Interviewer: The target is a STAS domain-containing protein from Sutterella, possibly just one domain of it, and the binder is an 89-residue minibinder.

Target: MKFGTESITFREAKKAKDDIAIAVRNGDFVLDFEGVHRIDSTVLALSLHMLREAKKAGSTLRILSAPRGFADLVKLYGLETLLMPALEEV

Starting binder: SEEEEEALSIIAKLLGWLKKAKKANKEERKVIVDKAEDAYFDQTDRLAKAKRKGSRKTVALMEIALRILLIIIILEEKLNELEEEEEEQ

A model of the two together, with the target as the first chain:
């Protein structure tokens, strides 16, 4: 799924979560951050939510086009083991 | 103010949730995470409104509340990860 926005912060968080719910219902467990340039820790909450839904469905989370600063937030919150395996960028 | 007192009351409640989350079993943690996620995304909407109004103290308290909720979510996911690793052994 793609967000269709340039920003994913607390301002976009609720809509982004609703869009993830639609994607999960359709069996889509891909978070594609294409076009997203501005983020905050909200992306961690969203990623963890889809990770939980993927595990329930017996699927895996995939994160594409992670924005600048995404990996830094993952490290800041100690989420390397949970979220780095989902990242498809090195 | 009433907004500040409400935000402080929310923080106290969320610290109580965190305390319960530390002692919860696997099934209880699933309930706590669901509640924390719902509250997190409701809180992001409240924070956006508070920033438009320019209430600095209320914004700071709401940012603290949001961080506590994120910590609860992270705690549960890391505990679940550790339990899954032990079950695979």
């Amino acid at each position: 799924m793609k967000f269709g926005t340039e920003s994913i912060t607390f301002r976009e968080a609720k809509k982004a979560k609703d869009d993830i719910a639609i994607a999960v219902r359709n069996g889509d467990f891909v978070l594609d951050f294409e076009g997203v340039h501005r983020i905050d820790s909200t992306v961690l909450a969203l990623s963890l939510h889809m990770l939980r839904e993927a595990k329930k469905a017996g699927s895996t989370l995939r994160i594409l086009s992670a924005p600048r600063g995404f990996a830094d937030l993952v490290k800041l919150y100690g989420l390397e083991t949970l979220l780095m395996p989902a990242l498809e960028e090195v | 103010s009433e907004e500040e007192e409400e935000a402080l009351s929310i923080i106290a409640k969320l610290l109580g949730w965190l305390k319960k989350a530390k002692k919860a079993n696997k099934e209880e943690r699933k309930v706590i995470v669901d509640k924390a996620e719902d509250a997190y995304f409701d809180q992001t909407d409240r924070l956006a409104k508070a920033k438009r109004k320019g209430s600095r103290k209320t914004v700071a308290l709401m940012e603290i509340a949001l961080r506590i909720l994120l910590i609860i979510i992270i705690l549960e996911e890391k505990l679940n990860e550790l339990e899954e690793e032990e079950e695979e052994q």

What is the site like?

Designer: It is a helical surface, where the target's Phe10, Ala45, Leu48, Tyr77 and Leu79 offer nonpolar patches near its charged Lys14, Lys17 and Arg52. The binder meets it mainly with its second and third helices. All structures and outcomes here are model predictions, and experiments might disagree.

Interviewer: The starting binder is our template, the best design so far. Take Asp34Glu, Leu70Ser and Glu81Trp. Asp34 has no steady contact, Leu70 rests on target Ala45 and Tyr77, and Glu81 hydrogen-bonds to target Thr81. Would this variant bind less well?

Designer: Yes, far less well by prediction, with no reliable pose. Small, polar serine may leave a nonpolar patch uncovered, though any of the changes could contribute.

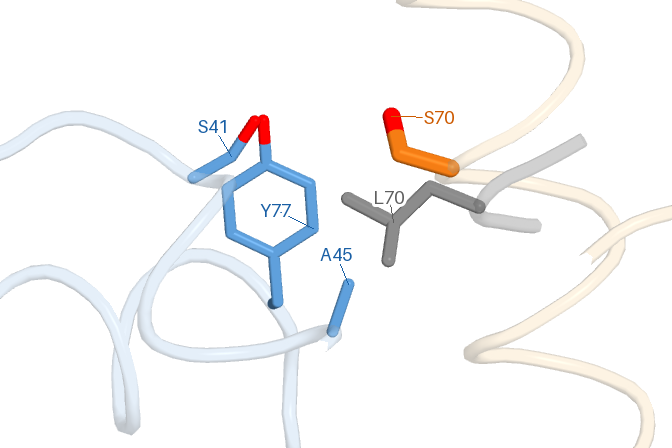
Leu70Ser near target Ser41, Ala45 and Tyr77, with the old side chain gray, the new one orange and target residues blue. These views use one predicted model apiece and draw its polar contacts as dashes; a bond that most other predictions lack is treated as absent in the text.

Interviewer: Suppose we swap in Arg56Gly, Ile73Gln and Glu76Val. Only Ile73 has a steady partner, target Leu48. Is that an upgrade?

Designer: Yes, a predicted upgrade, and the template now carries all three changes. Gln73 hydrogen-bonds to target Arg52, while Gly56 and Val76 stay clear. An amide may suit that polar neighbor, but its share of the gain isn't isolated.

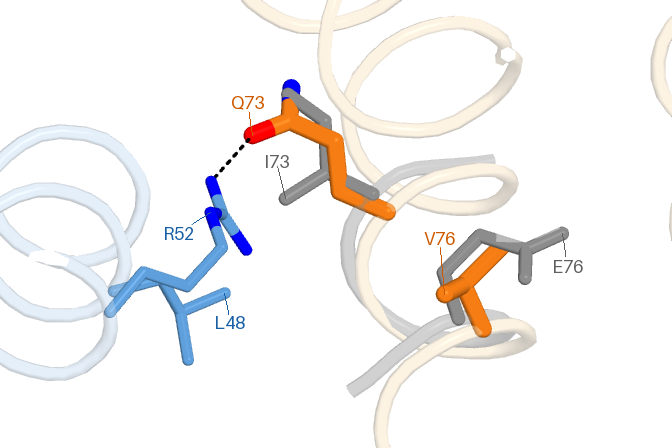
Ile73Gln and Glu76Val, with target Leu48 and Arg52.

Interviewer: In Thr44Leu, Glu63Asp and Leu82Ala, only Thr44 starts in contact, against target Phe10 and Ala13. Is it correct that this variant outperforms the template?

Designer: No, it is predicted to underperform badly. Leu44 keeps target Phe10 but trades Ala13 for Thr42. Leucine may fit poorly there, or shortening the binder's Leu82 may weaken its own fold.

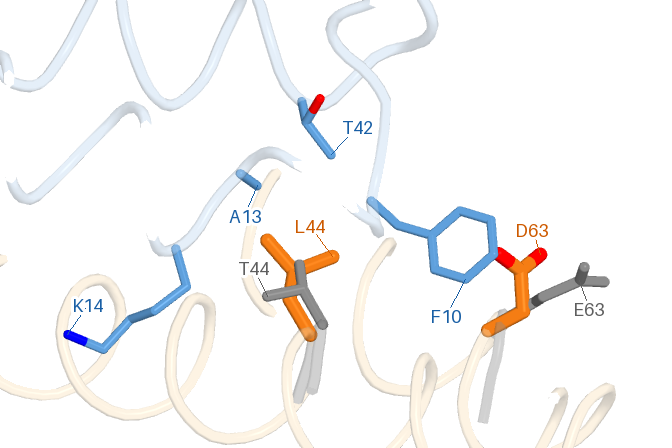
Thr44Leu and Glu63Asp, with target Phe10, Ala13, Lys14 and Thr42.

Interviewer: Classify Asp38Pro, Asp42Met and Arg67Ile: enhancing, neutral or detrimental? Asp38 and Asp42 form salt bridges with target Lys17 and Lys14, respectively, and Arg67 grazes target Tyr77.

Designer: Strongly detrimental in the prediction, which finds no dependable pose. Two acids facing lysines disappear, and proline probably disrupts the binder's second helix.

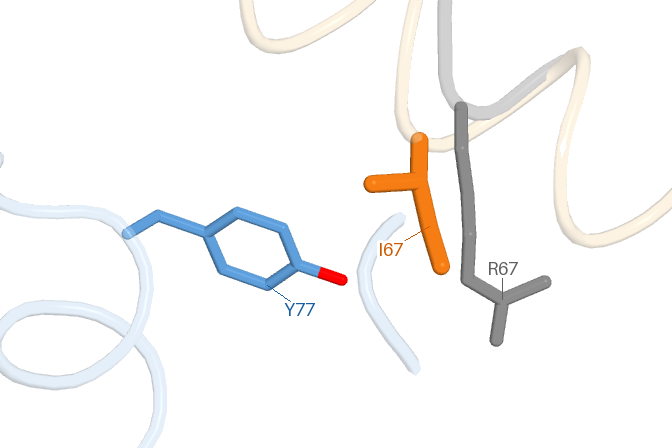
Arg67Ile beside target Tyr77.

Interviewer: Now Glu37Gln, Arg67Val and Ile74Glu. Glu37 touches target Lys17, hydrogen-bonds to His49 and pairs with Arg52. Arg67 brushes target Tyr77, and Ile74 lies on target Tyr77 and Leu79. Better, worse or the same?

Designer: About the same computed binding, so the template stays. Gln37 keeps target Lys17 and His49, and the binder's Asp34 takes over the bridge to target Arg52, perhaps compensating. Val67 still brushes target Tyr77, and Glu74 lies against target Leu79 and Leu82.

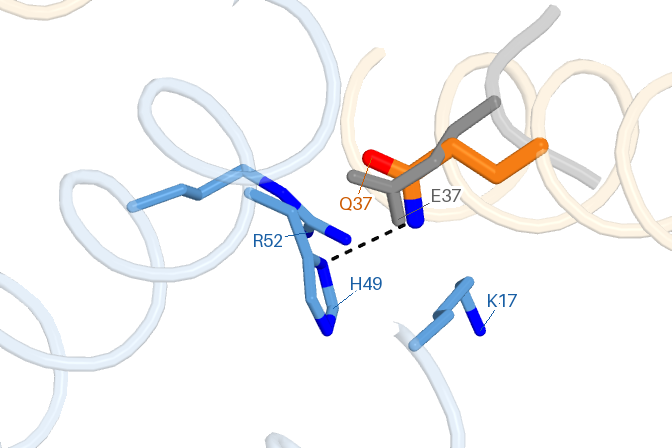
Glu37Gln, with target Lys17, His49 and Arg52.

Interviewer: I'm worried Tyr40Ile, Lys78Val and Glu81Gln might wreck binding. Tyr40 covers target Ala45, Lys78 hydrogen-bonds to the backbone of target Gly78, and Glu81 meets target Thr81 and Leu82. Should I be?

Designer: Yes, binding is predicted to worsen sharply. Ile40 and Val78 lose touch, and Gln81 only skims target Lys55 and Leu82. The shorter, branched side chains probably cannot reach the old partners.

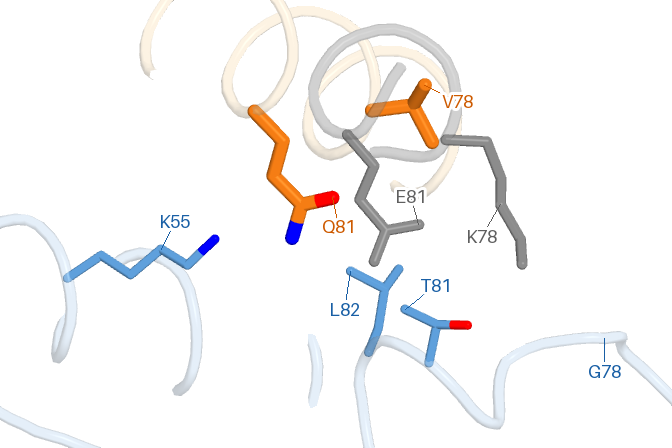
Glu81Gln and Lys78Val, with target Lys55, Gly78, Thr81 and Leu82.

Interviewer: Consider Tyr40His, Leu70Ala and Glu77Lys. Tyr40 and Leu70 share target Ala45, Leu70 also meets target Tyr77, and Glu77 pairs with target Arg52. Would this bind less well?

Designer: Much less well, the prediction says, and the pose shifts. His40 touches target Leu44 and Ala45, Ala70 meets target Leu79, and Lys77 keeps only target Leu82. Lost bulk and a positive charge near target Arg52 are both plausible causes.

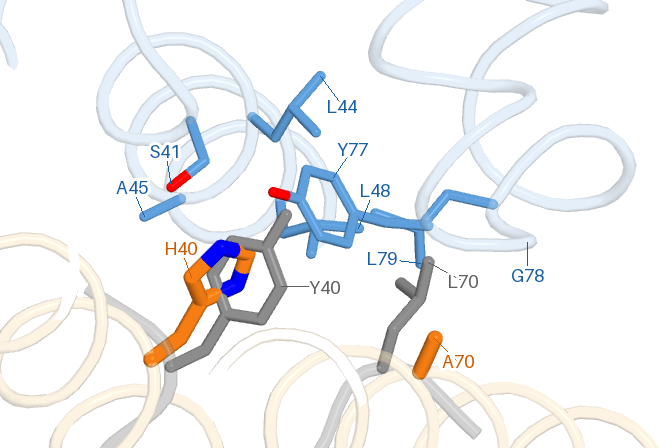
Tyr40His and Leu70Ala near target Leu44, Ala45, Tyr77 and Leu79, with the old binder laid onto the new pose.

Interviewer: Suppose we use Phe41Asn, Thr44Ser and Ala48Ile. Phe41 spans target Ala13, Lys17, Ala45 and Leu46, while Thr44 and Ala48 touch target Phe10. An upgrade?

Designer: No, a predicted downgrade. Asn41 reaches only target Lys14 and Lys17, Ser44 hydrogen-bonds to the backbone of target Phe10, and Ile48 meets target Arg11. That bond probably cannot repay the lost nonpolar packing.

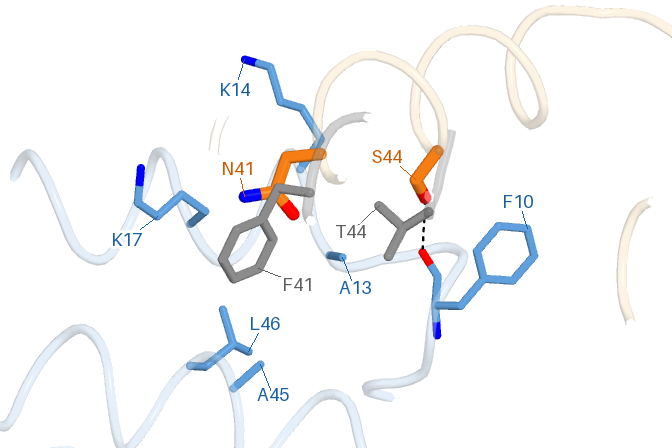
Phe41Asn and Thr44Ser, with target Phe10, Ala13, Lys14, Lys17, Ala45 and Leu46.

Interviewer: Take Leu47Trp, Lys78Ser and Glu81Met. Leu47 leans on target Phe10, and Lys78 and Glu81 hydrogen-bond to target Gly78 and Thr81. Does this outperform the template?

Designer: No, its modelled binding falls far short. Trp47 touches target Phe10 and Arg11, Ser78 grazes target Leu82, and Met81 rests on target Thr81 and Leu82. Both hydrogen bonds go, and tryptophan may crowd the binder's Ala48 and Lys51 off target Phe10.

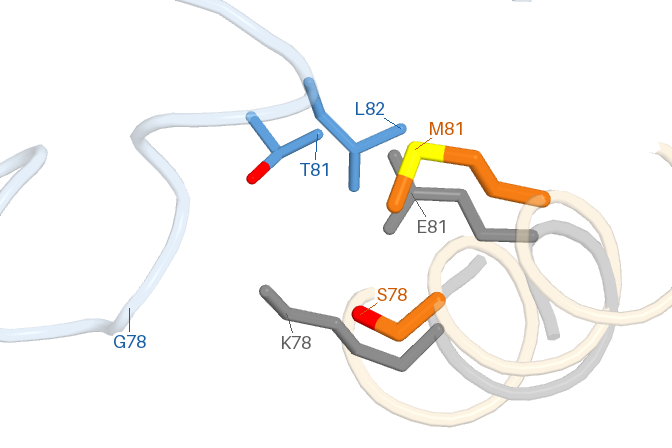
Glu81Met and Lys78Ser, with target Gly78, Thr81 and Leu82.

Interviewer: How would you classify Asp42Glu, Lys78Phe and Glu81Ala? Asp42 pairs with target Lys14, and the others make those same hydrogen bonds.

Designer: Detrimental to predicted affinity. Phe78 settles on target Leu82, but Glu42 and Ala81 have no steady partners. Glutamate keeps the charge yet loses the salt bridge, suggesting that length matters at binder position 42.

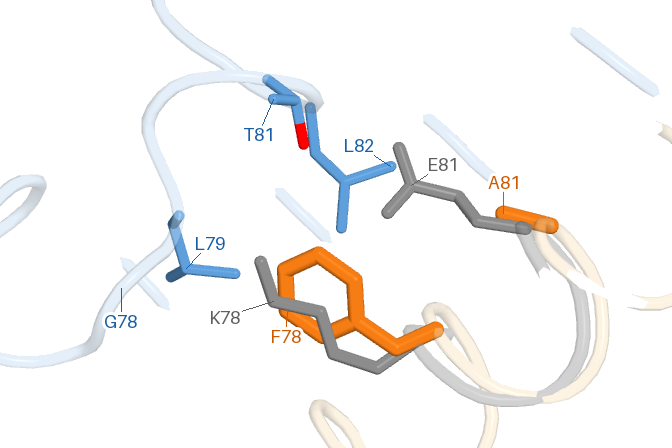
Lys78Phe and Glu81Ala, with target Gly78, Leu79, Thr81 and Leu82.

Interviewer: Next come Glu37Gln, Asp38Glu and Leu70Lys. Glu37 engages target Lys17, His49 and Arg52, Asp38 pairs with target Lys17, and Leu70 covers target Ala45 and Tyr77. Better, worse or the same?

Designer: Far worse by prediction, and no trustworthy pose emerges. Glu37Gln is tolerated in another combination, so suspicion falls on the other two, especially lysine's charge against a nonpolar patch.

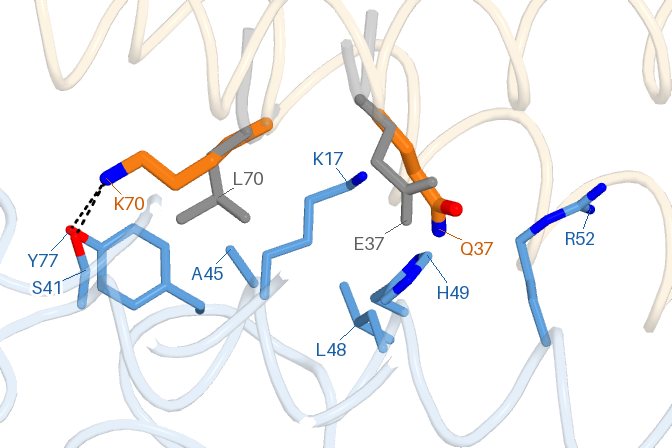
Glu37Gln and Leu70Lys, with target Lys17, Ala45, His49, Arg52 and Tyr77.

Interviewer: Should I worry about Ser1Asn, Lys51Ala and Gln73Leu? Ser1 has no steady partner, Lys51 lies against target Phe10, and Gln73 hydrogen-bonds to target Arg52.

Designer: No, predicted binding hardly moves, and the template stays. Asn1 remains free, Ala51 skims target Arg11, and Leu73 skims target Ala45. Both old contacts look dispensable, which cautions against crediting Gln73's bond for the earlier gain.

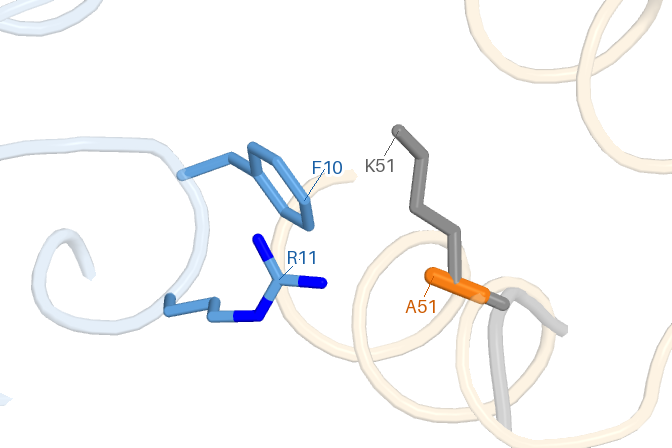
Lys51Ala, with target Phe10 and Arg11.

Interviewer: What about Phe41Leu, Arg67Ile and Gln73Tyr? Phe41 covers target Ala13, Lys17, Ala45 and Leu46, Arg67 grazes target Tyr77, and Gln73 bonds to target Arg52. Would it bind less well?

Designer: Yes, the predicted drop is large. Leu41 touches only target Lys14 and Lys17, Ile67 still grazes target Tyr77, and Tyr73 meets target Leu48. Leucine apparently cannot span what the ring does, though the binder's Glu77 also loses its salt bridge.

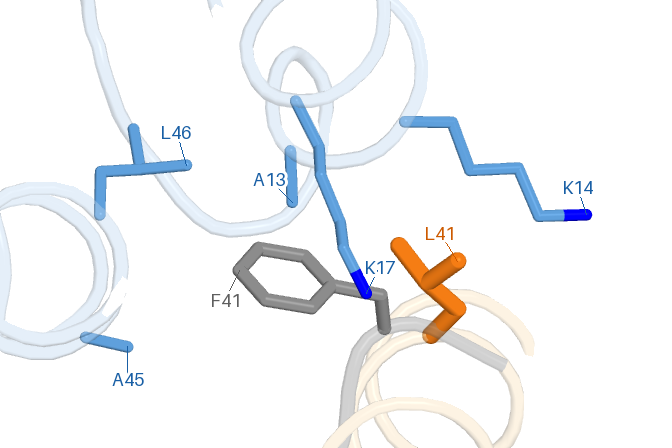
Phe41Leu, with target Ala13, Lys14, Lys17, Ala45 and Leu46.

Interviewer: Suppose we introduce Gly54Pro, Glu77Ile and Glu83Asp. Only Glu77 has steady contacts, pairing with target Arg52 and touching target Leu82. Is that an upgrade?

Designer: Yes, a predicted upgrade, and all three join the template. Ile77 lies against target Lys55, Pro54 brushes target Phe10, and Asp83 stays clear. The binder's Asp34 now pairs with target Arg52. Isoleucine may suit the lysine's nonpolar stem, and proline may stiffen the binder's loop, but their effects aren't separated.

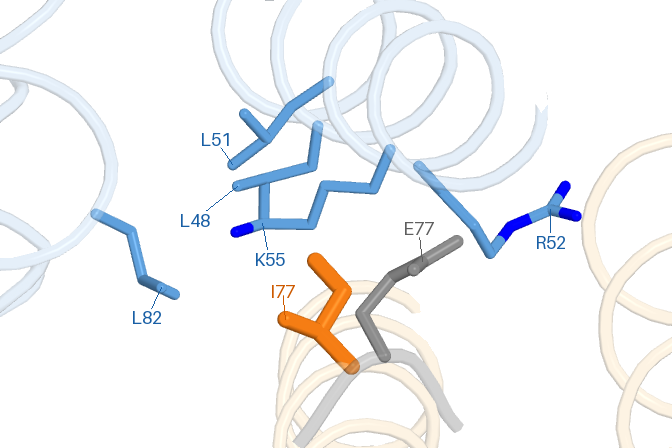
Glu77Ile near target Leu48, Leu51, Arg52, Lys55 and Leu82, with the old binder laid onto the new pose.

Interviewer: Take Arg67Lys, Ile77Leu and Glu81Ala. Arg67 now rests on target Tyr77, Ile77 touches target Lys55, and Glu81 forms a salt bridge with that lysine. Does this outperform the template?

Designer: No, computed binding is on par, so the template stands. Lys67 keeps target Tyr77, Leu77 spreads over target Leu51, Arg52 and Lys55, and Ala81 loses contact. The broader packing may offset the lost bridge, or that bridge may matter little.

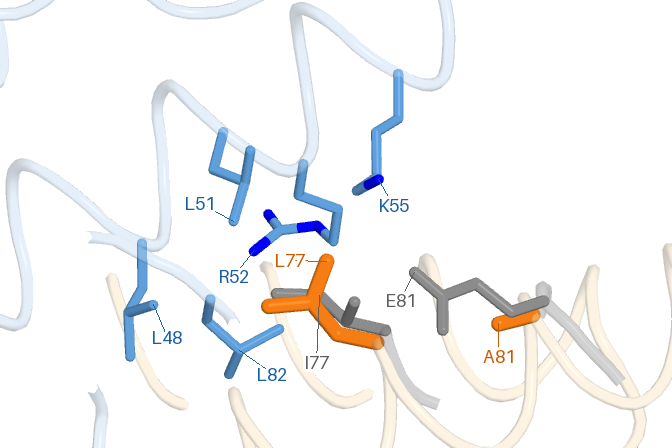
Ile77Leu and Glu81Ala, with target Leu48, Leu51, Arg52, Lys55 and Leu82.

Interviewer: Classify Glu37Asp, Phe41Met and Thr44Val. Glu37 engages target Lys17, His49 and Arg52, Phe41 covers target Ala13, Lys17, Ala45 and Leu46, and Thr44 touches target Phe10.

Designer: Strongly detrimental to modelled affinity. Asp37 keeps only target Arg52, Met41 loses target Ala45, and Val44 stays on target Phe10. Aspartate seems too short for target His49, and methionine may fill the ring's space poorly.

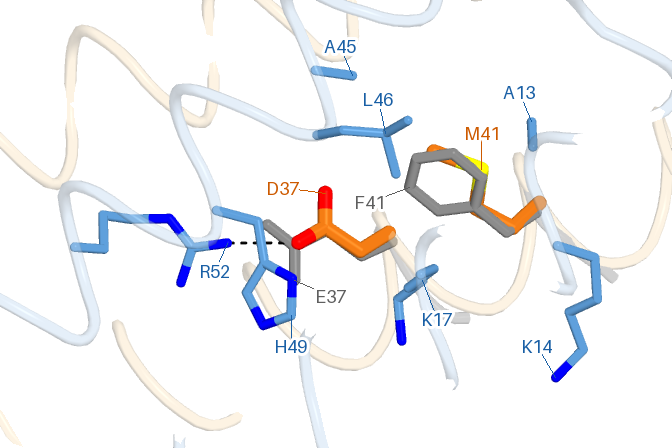
Phe41Met and Glu37Asp, with target Ala13, Lys17, Ala45, Leu46, His49 and Arg52.

Interviewer: Which design comes out best overall?

Designer: The template carrying Gly54Pro, Arg56Gly, Ile73Gln, Glu76Val, Glu77Ile and Glu83Asp. It is predicted to bind far better than the start, with a confidently modelled interface.

Final binder: SEEEEEALSIIAKLLGWLKKAKKANKEERKVIVDKAEDAYFDQTDRLAKAKRKPSGKTVALMEIALRILLIIQILVIKLNELDEEEEEQ

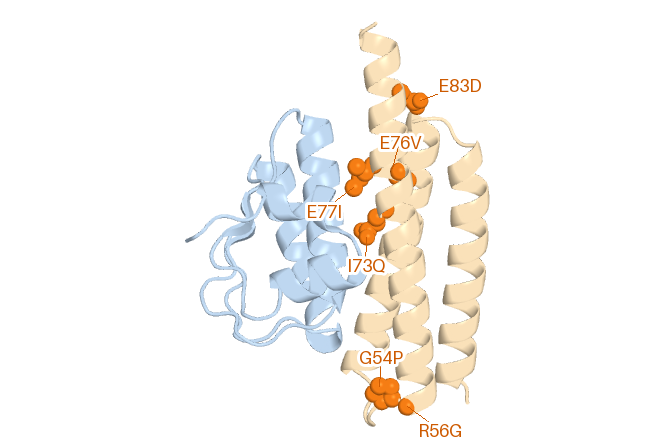
The final complex, with the target pale blue, the binder pale orange and side chains that differ from the start as orange spheres.

Interviewer: What does this target want from a binder?

Designer: The predictions favor a nonpolar center, with binder Phe41 over target Ala13, Ala45 and Leu46, and binder Leu70 on target Leu44, Ala45 and Tyr77. Beside it, they favor binder Thr44 and Leu47 against target Phe10, and keeping binder Tyr40 and Lys78. Every variant replacing one of these fares worse, though always with other changes present.

Around that center, they favor binder Asp38 and Asp42 facing target Lys17 and Lys14, and an acid within reach of target Arg52. Binder position 37 suits glutamate, or in one combination glutamine, long enough to reach target His49. Position 77 suits isoleucine or leucine against target Lys55, while 51, 67, 73 and 74 accept some variation.

They argue against smaller or polar residues at binder positions 41 and 70, lysine at 77, proline within the second helix, and assuming that aspartate and glutamate are interchangeable.